Side-chain replacements in a minibinder against a HIT domain protein

A proline in a loop near the target's N-terminus stood out at this site, with tyrosine, lysine and phenylalanine side chains from the starting binder gathered around it. The target was a HIT domain-containing protein from the Patescibacteria group, and the binder was a helical miniprotein of 87 residues. All structures and binding effects described here were computed, and none was measured.

Target sequence: MLDCLFCKIVAGEIPNYTVYEDENVLAFLDIHPCSKGHTVVVPKKHFGNLWDMSVEEFQILTSGLRVAAEQVRAKISPDGMNIGINNEKAAGQAVGHVHWHIIPRWNDDGGTSMHGIVRNGAEVDVKETAKLFI

Starting binder: SEDDEFYDRLKELSKEDLMKAKEEMIKFFKKKIKKLKNSKDEKEQVKAEYAKKFLEEAKKLKTDKEVEKFVNSVLLLAFVFNYFPPY

Co-folded model of the target and the binder:
Amino acid sequence: MLDCLFCKIVAGEIPNYTVYEDENVLAFLDIHPCSKGHTVVVPKKHFGNLWDMSVEEFQILTSGLRVAAEQVRAKISPDGMNIGINNEKAAGQAVGHVHWHIIPRWNDDGGTSMHGIVRNGAEVDVKETAKLFI
Amino acid sequence: SEDDEFYDRLKELSKEDLMKAKEEMIKFFKKKIKKLKNSKDEKEQVKAEYAKKFLEEAKKLKTDKEVEKFVNSVLLLAFVFNYFPPY
């Protein structure tokens, strides 16, 4: 049995502050939040990261994500949200169970956008990069 | 810190004497709840609430296998509270 924090939360072995739950998805508050209402959304089945999920499994997860985001929006009333995944270790994934973050935002809250995640773009030649996808 | 010393001790006890590990967890959670019940710090209030839930579950443990599984949950959560960055 894998010692997965999120599997234990899904199983009820570790407490959580539930935001939304259905047969396949659990959303709960992050206990180290970036902002009020910061929420983590996980599939109840264990997948290590995005690449371990089929398209269908990812569709189920993102359907639950949308409902969870609506709950956060209704209850927290933010001015906006960042919604995303830290996928794999290099992107900062600390728990090896795929999870979305919903991070509520307010005007002038001192935060930045997704373009602030990493700032190595000055060395990138977009036209050369584009050739890899032909 | 005093919490770090407890977690180190718990890890060692879980290898040596699981029923003693159970007793030490119960003592720790009771002490933590008492210490934090008047805290104005929101992070400490969350820790106190988790300690209350874990105390209730620890009291129900009857077998070595149950204790061992519970110790793993406690150690995972302690890691999150003390070392896990927000994201």

Binder helix 3 covered that proline, target Pro15, and nearby Tyr17. Helix 4 lay across target Leu5, Lys8 and Ile14, and the binder's C-terminal tail reached target His32 and His101. Each mutant was built on, and compared with, the best binder so far, called the parent sequence.

The first mutant, p.Glu49Thr + p.Ser73Lys + p.Pro85Ile + p.Tyr87Glu, was predicted to be deleterious. Binder Glu49 and Ser73 had hydrogen-bonded to target Tyr17 and Lys8 respectively, and the Tyr87 backbone to target His101. The mutant could not be placed reliably, and no single replacement could be blamed.

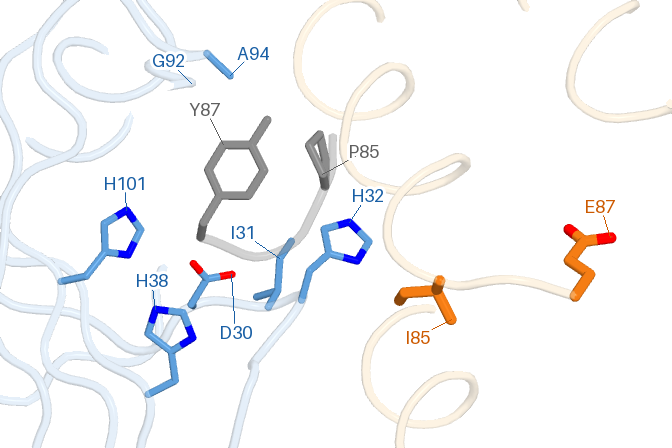
p.Tyr87Glu and p.Pro85Ile overlaid on the parent pose near target His32 and His101, with old side chains gray, new ones orange and target residues blue. These views use one predicted model apiece and draw its polar contacts as dashes; only those that persist from model to model count as bonds in the text.

The combination p.Glu49Lys + p.Lys69Glu + p.Phe84Met + p.Pro86Arg was also predicted to be deleterious and gave no dependable model. Binder Lys69 had formed a salt bridge with target Glu13, which a glutamate might repel, but the residues touching target Tyr17 and His32 changed too.

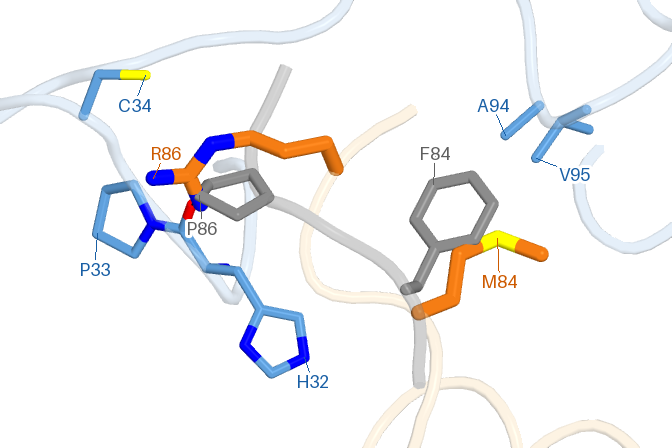
p.Pro86Arg and p.Phe84Met near target His32, Pro33 and Ala94.

For p.Tyr50Val in helix 3, the prediction was deleterious. The tyrosine had rested against target Pro15 and Tyr17 and hydrogen-bonded to the Pro15 backbone. Valine lacks both the reach and the hydroxyl, which probably explained why the binder's position became uncertain.

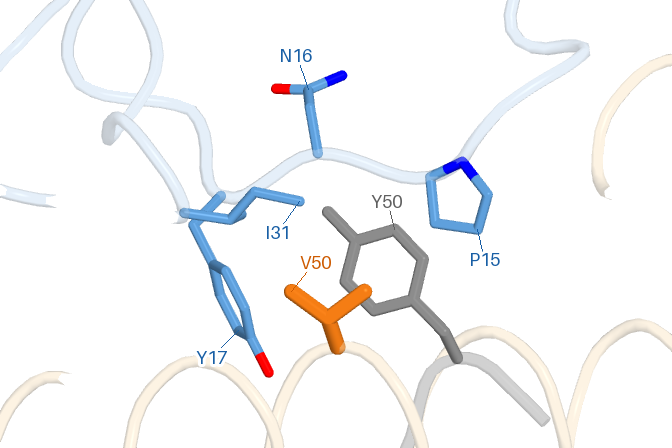
p.Tyr50Val beside target Pro15, Tyr17 and Ile31.

At the tip of the tail, p.Tyr87Arg was predicted to be deleterious. The tyrosine's only clear contact had been through its backbone, to target His101, and the mutant gave no trustworthy complex, so the contacts left this result unexplained.

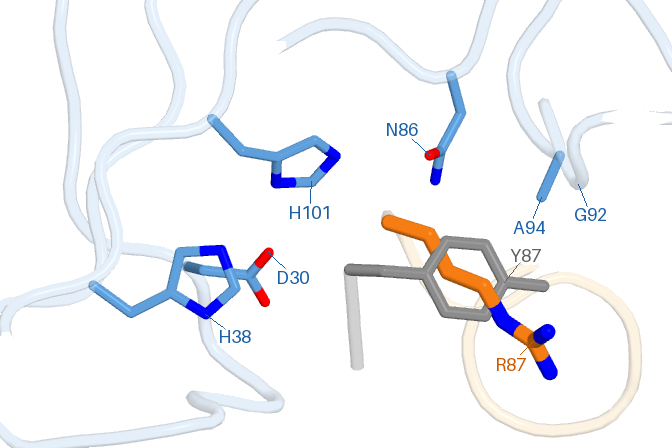
p.Tyr87Arg near target Asp30, His38 and His101.

In helix 4, p.Val80Leu was predicted to be beneficial and entered the parent sequence. Leucine kept valine's packing against target Leu5 and its backbone hydrogen bond to target His32, while also reaching target Ile31. Binder Phe79 now met target Leu5 and Val95. The wider nonpolar contact apparently outweighed the loss of binder Ser73's contacts and of the tail's bond to target His101.

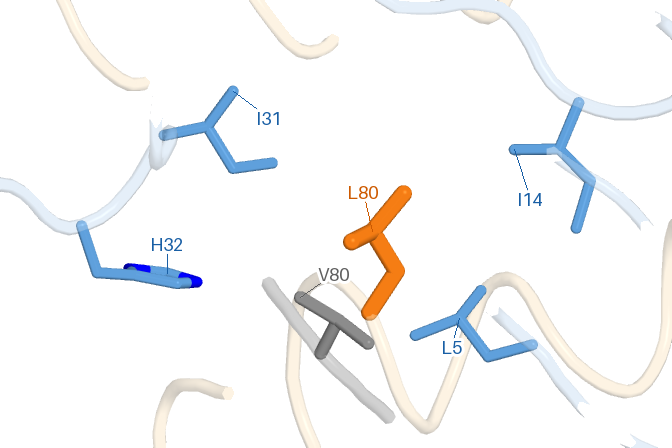
p.Val80Leu among target Leu5, Ile14, Ile31 and His32.

Next, p.Tyr87Val was predicted to be strongly deleterious, with no convincing placement. The tyrosine had only grazed target Asp30, Ala94, His99 and His101, too lightly to account for so large an effect.

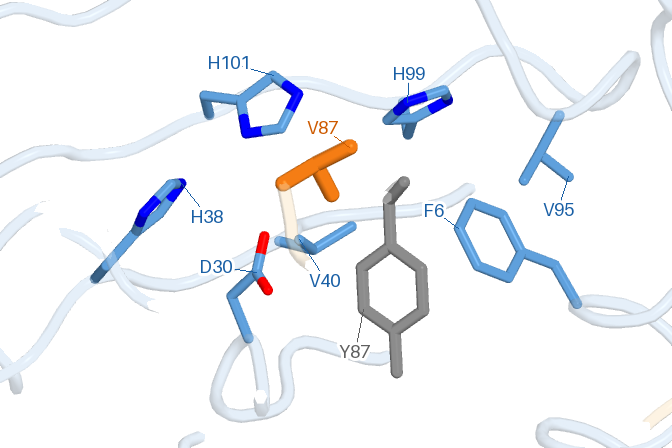
p.Tyr87Val overlaid on the parent pose near target Asp30, His99 and His101.

The prediction for p.Leu76Lys was strongly deleterious as well. This helix 4 leucine had lain against target Asp3, Leu5, Lys8 and Ile14. No reliable complex emerged, plausibly because the new positive charge would sit beside nonpolar side chains and another lysine.

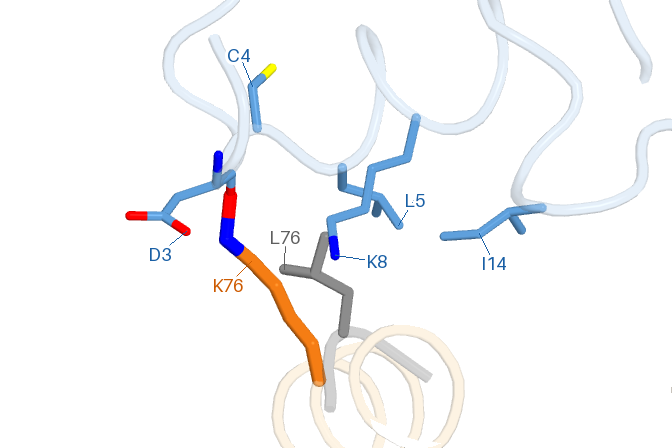
p.Leu76Lys beside target Asp3, Leu5, Lys8 and Ile14.

The mutant p.Leu77Met + p.Leu80Val + p.Phe84His + p.Pro86His was predicted to be beneficial and became the parent sequence. Binder Met77 reached target Ile14 and binder His84 hydrogen-bonded to target His32, where their predecessors had made no consistent contact. His86 only skimmed the target. The restored valine gave up target Ile31, and binder Phe79 lost its contacts, but Ser73 recovered its own and Tyr87 settled against target His99. The gain belonged to the whole set and did not show valine to be better than leucine.

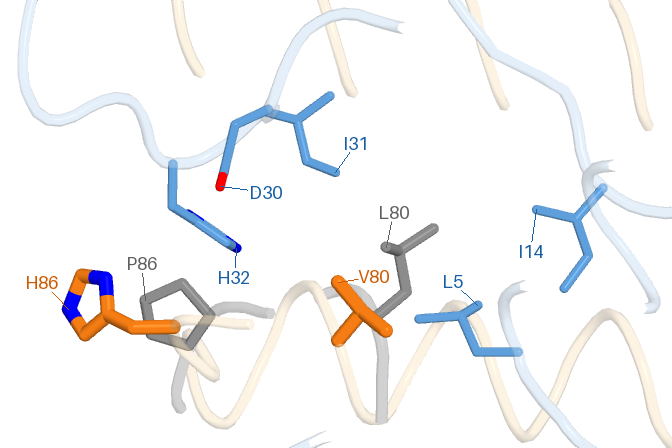
p.Leu80Val and p.Pro86His with target Leu5, Ile31 and His32.

On this background, p.Tyr87Thr was predicted to be deleterious. The parent's tyrosine now occupied a pocket lined by target Leu5, Phe6, Asp30, Val40, Val95 and His99, with its backbone hydrogen-bonded to target Ala94 and His99. Threonine held none of these contacts, presumably being too small for this largely nonpolar space.

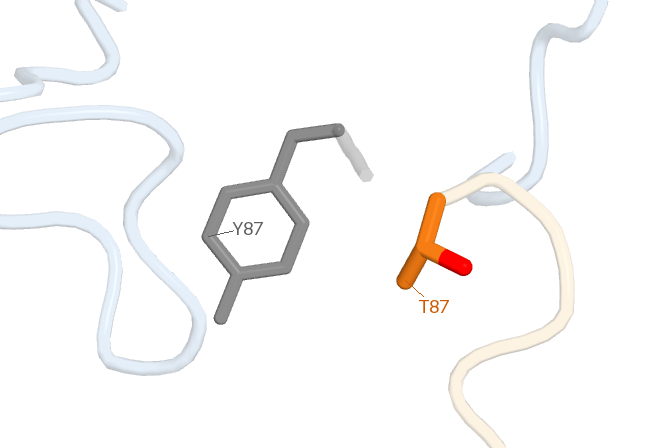
p.Tyr87Thr with the old binder overlaid on the new pose, and no target residue near enough to draw.

Back in helix 4, p.Val80Lys was predicted to be strongly deleterious. Lysine kept the backbone bond to target His32 and lay along target Ile31 and His32, but it left target Leu5, and binder His84 lost its hold on target His32. A charge seemed poorly suited to this hydrophobic patch.

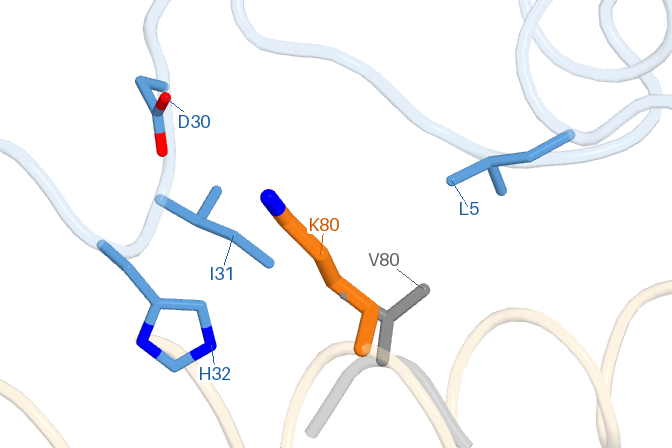
p.Val80Lys near target Leu5, Ile31 and His32.

A deleterious effect was predicted for p.Leu76His. Histidine retained leucine's contacts with target Leu5 and Lys8 and added a hydrogen bond to the backbone of target Asp3. However, binder Ser73 and His84 lost their bonds to target Lys8 and His32, suggesting that the polar ring fitted only at a cost elsewhere.

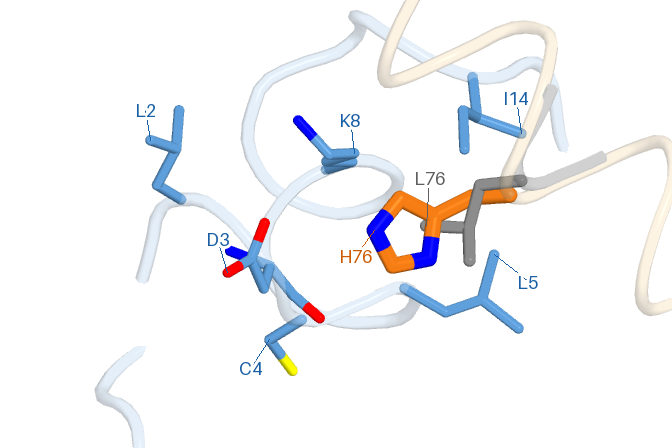
p.Leu76His beside target Asp3, Leu5 and Lys8.

In helix 3, p.Phe54Asn was predicted to be strongly deleterious. Phenylalanine had covered target Pro15, and the mutant had no well-defined position. Aromatic faces pair well with proline rings, and a small polar amide was probably a poor substitute.

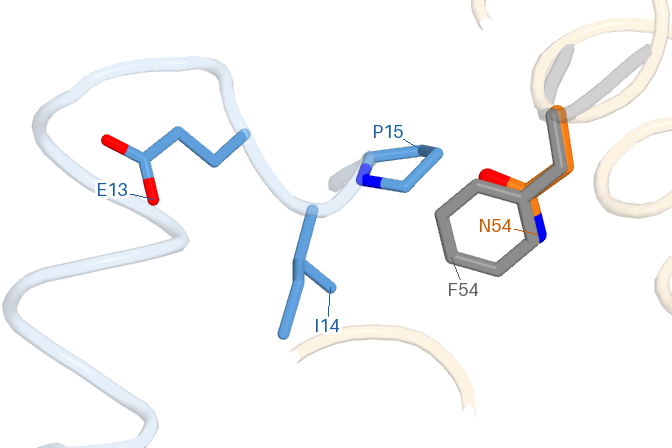
p.Phe54Asn overlaid on the parent pose beside target Glu13, Ile14 and Pro15.

One helical turn along, p.Glu57Gln was predicted to be beneficial and was carried forward. Glutamate had made no persistent contact, and glutamine merely brushed target Gly12, Glu13 and Pro15. Removing a negative charge near target Glu13 may have relieved repulsion.

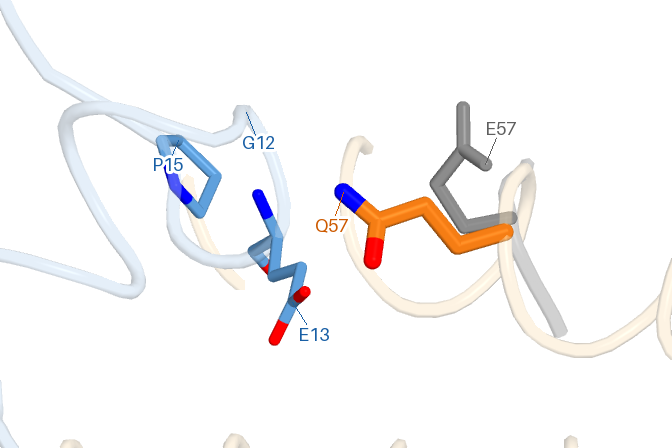
p.Glu57Gln near target Gly12, Glu13 and Pro15.

Together, p.Phe54Leu + p.His84Phe + p.Pro85His + p.Tyr87Phe were predicted to be strongly deleterious. They removed the aromatic ring from target Ile14 and Pro15 and the hydroxyl from the tyrosine in the pocket, while changing tail residues near target His32. No credible complex resulted, and their effects could not be separated.

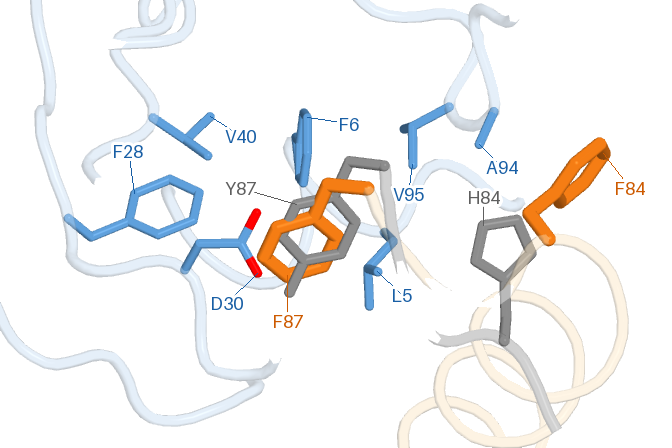
p.Tyr87Phe and p.His84Phe with target Phe6, Asp30, Val40 and Ala94.

The helix 4 replacement p.Asn72Tyr was predicted to be deleterious. Asparagine had lightly touched target Asp3 and Lys8, and tyrosine only grazed target Leu2. Binder Gln57 gained a bond to the backbone of target Gly12, while binder Lys69 lost its salt bridge to target Glu13. These mixed changes offered no clear cause.

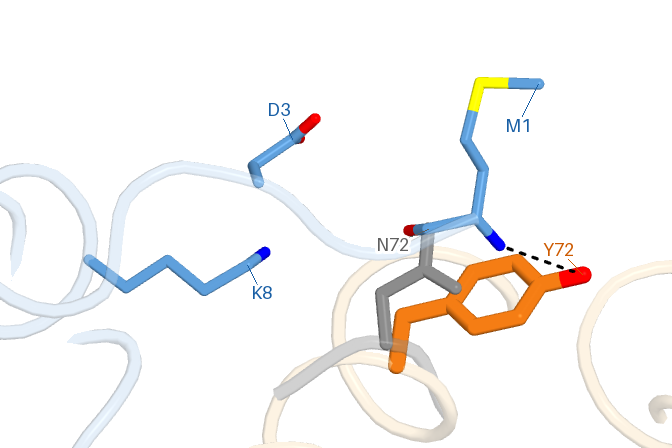
p.Asn72Tyr near target Met1, Asp3 and Lys8.

For p.Lys60Asn + p.His84Phe + p.Pro85Val + p.Tyr87Phe, the prediction was deleterious. Binder position 60 stayed out of the interface, and 84 and 85 remained marginal. Phe87 still occupied the pocket and reached target Phe28, but lost the packing against target Val95 and His99 and the backbone bond to target Ala94. This hinted at a preference for tyrosine without isolating it.

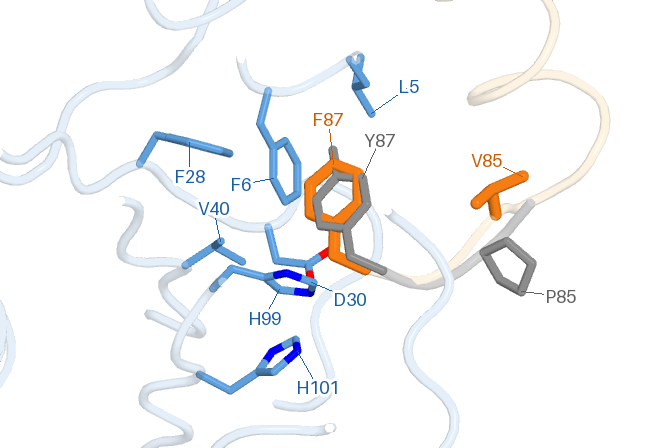
p.Tyr87Phe and p.Pro85Val with target Phe6, Phe28, Val40 and His99.

The replacement p.Asn72Lys was predicted to be beneficial and joined the parent sequence. Like asparagine, lysine hardly touched the target. Elsewhere, binder Tyr7 met target Asp3, and binder Gln57 and Ser73 hydrogen-bonded to target Glu13, while the Lys69 salt bridge and the Val80 backbone bond disappeared. A positive charge near target Asp3 may have helped, although no direct pairing appeared.

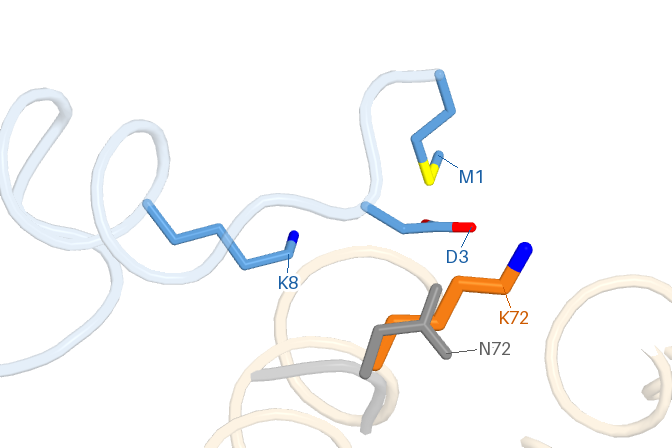
p.Asn72Lys near target Met1, Asp3 and Lys8.

With p.Val80Ala, the predicted effect was strongly deleterious. Alanine scarcely reached target Leu5, which valine had covered. Binder Phe81 also left that leucine and Ser73 lost its hydrogen bonds, as though helix 4 needed nonpolar bulk here to seat properly.

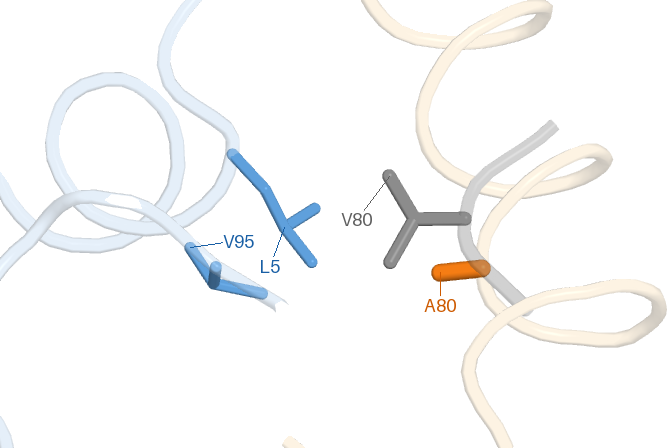
p.Val80Ala near target Leu5 and Val95.

The mutant p.Tyr50Leu was predicted to be strongly deleterious. Leucine still touched target Pro15 but lost the bond to its backbone and the packing against target Tyr17 and Ile31. Binder Glu49 also lost its bond to target Tyr17. As with valine, hydrophobicity alone seemed insufficient.

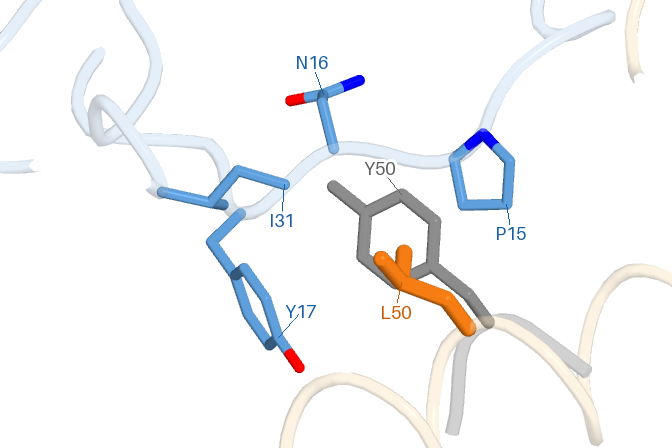
p.Tyr50Leu beside target Pro15, Tyr17 and Ile31.

The best design differed from the start by p.Glu57Gln + p.Asn72Lys + p.Leu77Met + p.Phe84His + p.Pro86His. It was predicted to be far better than the starting binder, and its interface was modelled with confidence.

Final binder: SEDDEFYDRLKELSKEDLMKAKEEMIKFFKKKIKKLKNSKDEKEQVKAEYAKKFLEQAKKLKTDKEVEKFVKSVLLMAFVFNYHPHY

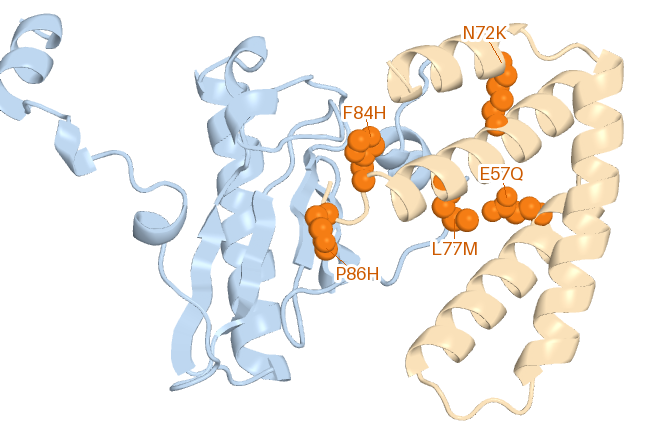
The whole final complex, with the target pale blue, the binder pale orange and side chains that differ from the start as orange spheres.

The predictions favored a binder that gripped this target through both interface helices and the tail. Over target Pro15, they favored aromatic rings at binder positions 50 and 54, with tyrosine at 50 also bonding to the target backbone. Around target Leu5, they favored aliphatic side chains: leucine at binder position 76 and valine or leucine at 80. In the pocket by target Phe6, Val40 and His99, they favored the terminal tyrosine at binder position 87.

At the binder's rim, glutamine at 57 and lysine at 72 were each preferred, whereas Met77, His84 and His86 were supported only as part of a set. The predictions argued against lysine or histidine at 76, lysine or alanine at 80, tyrosine at 72, and giving up the aromatic ring at 50, 54 or 87.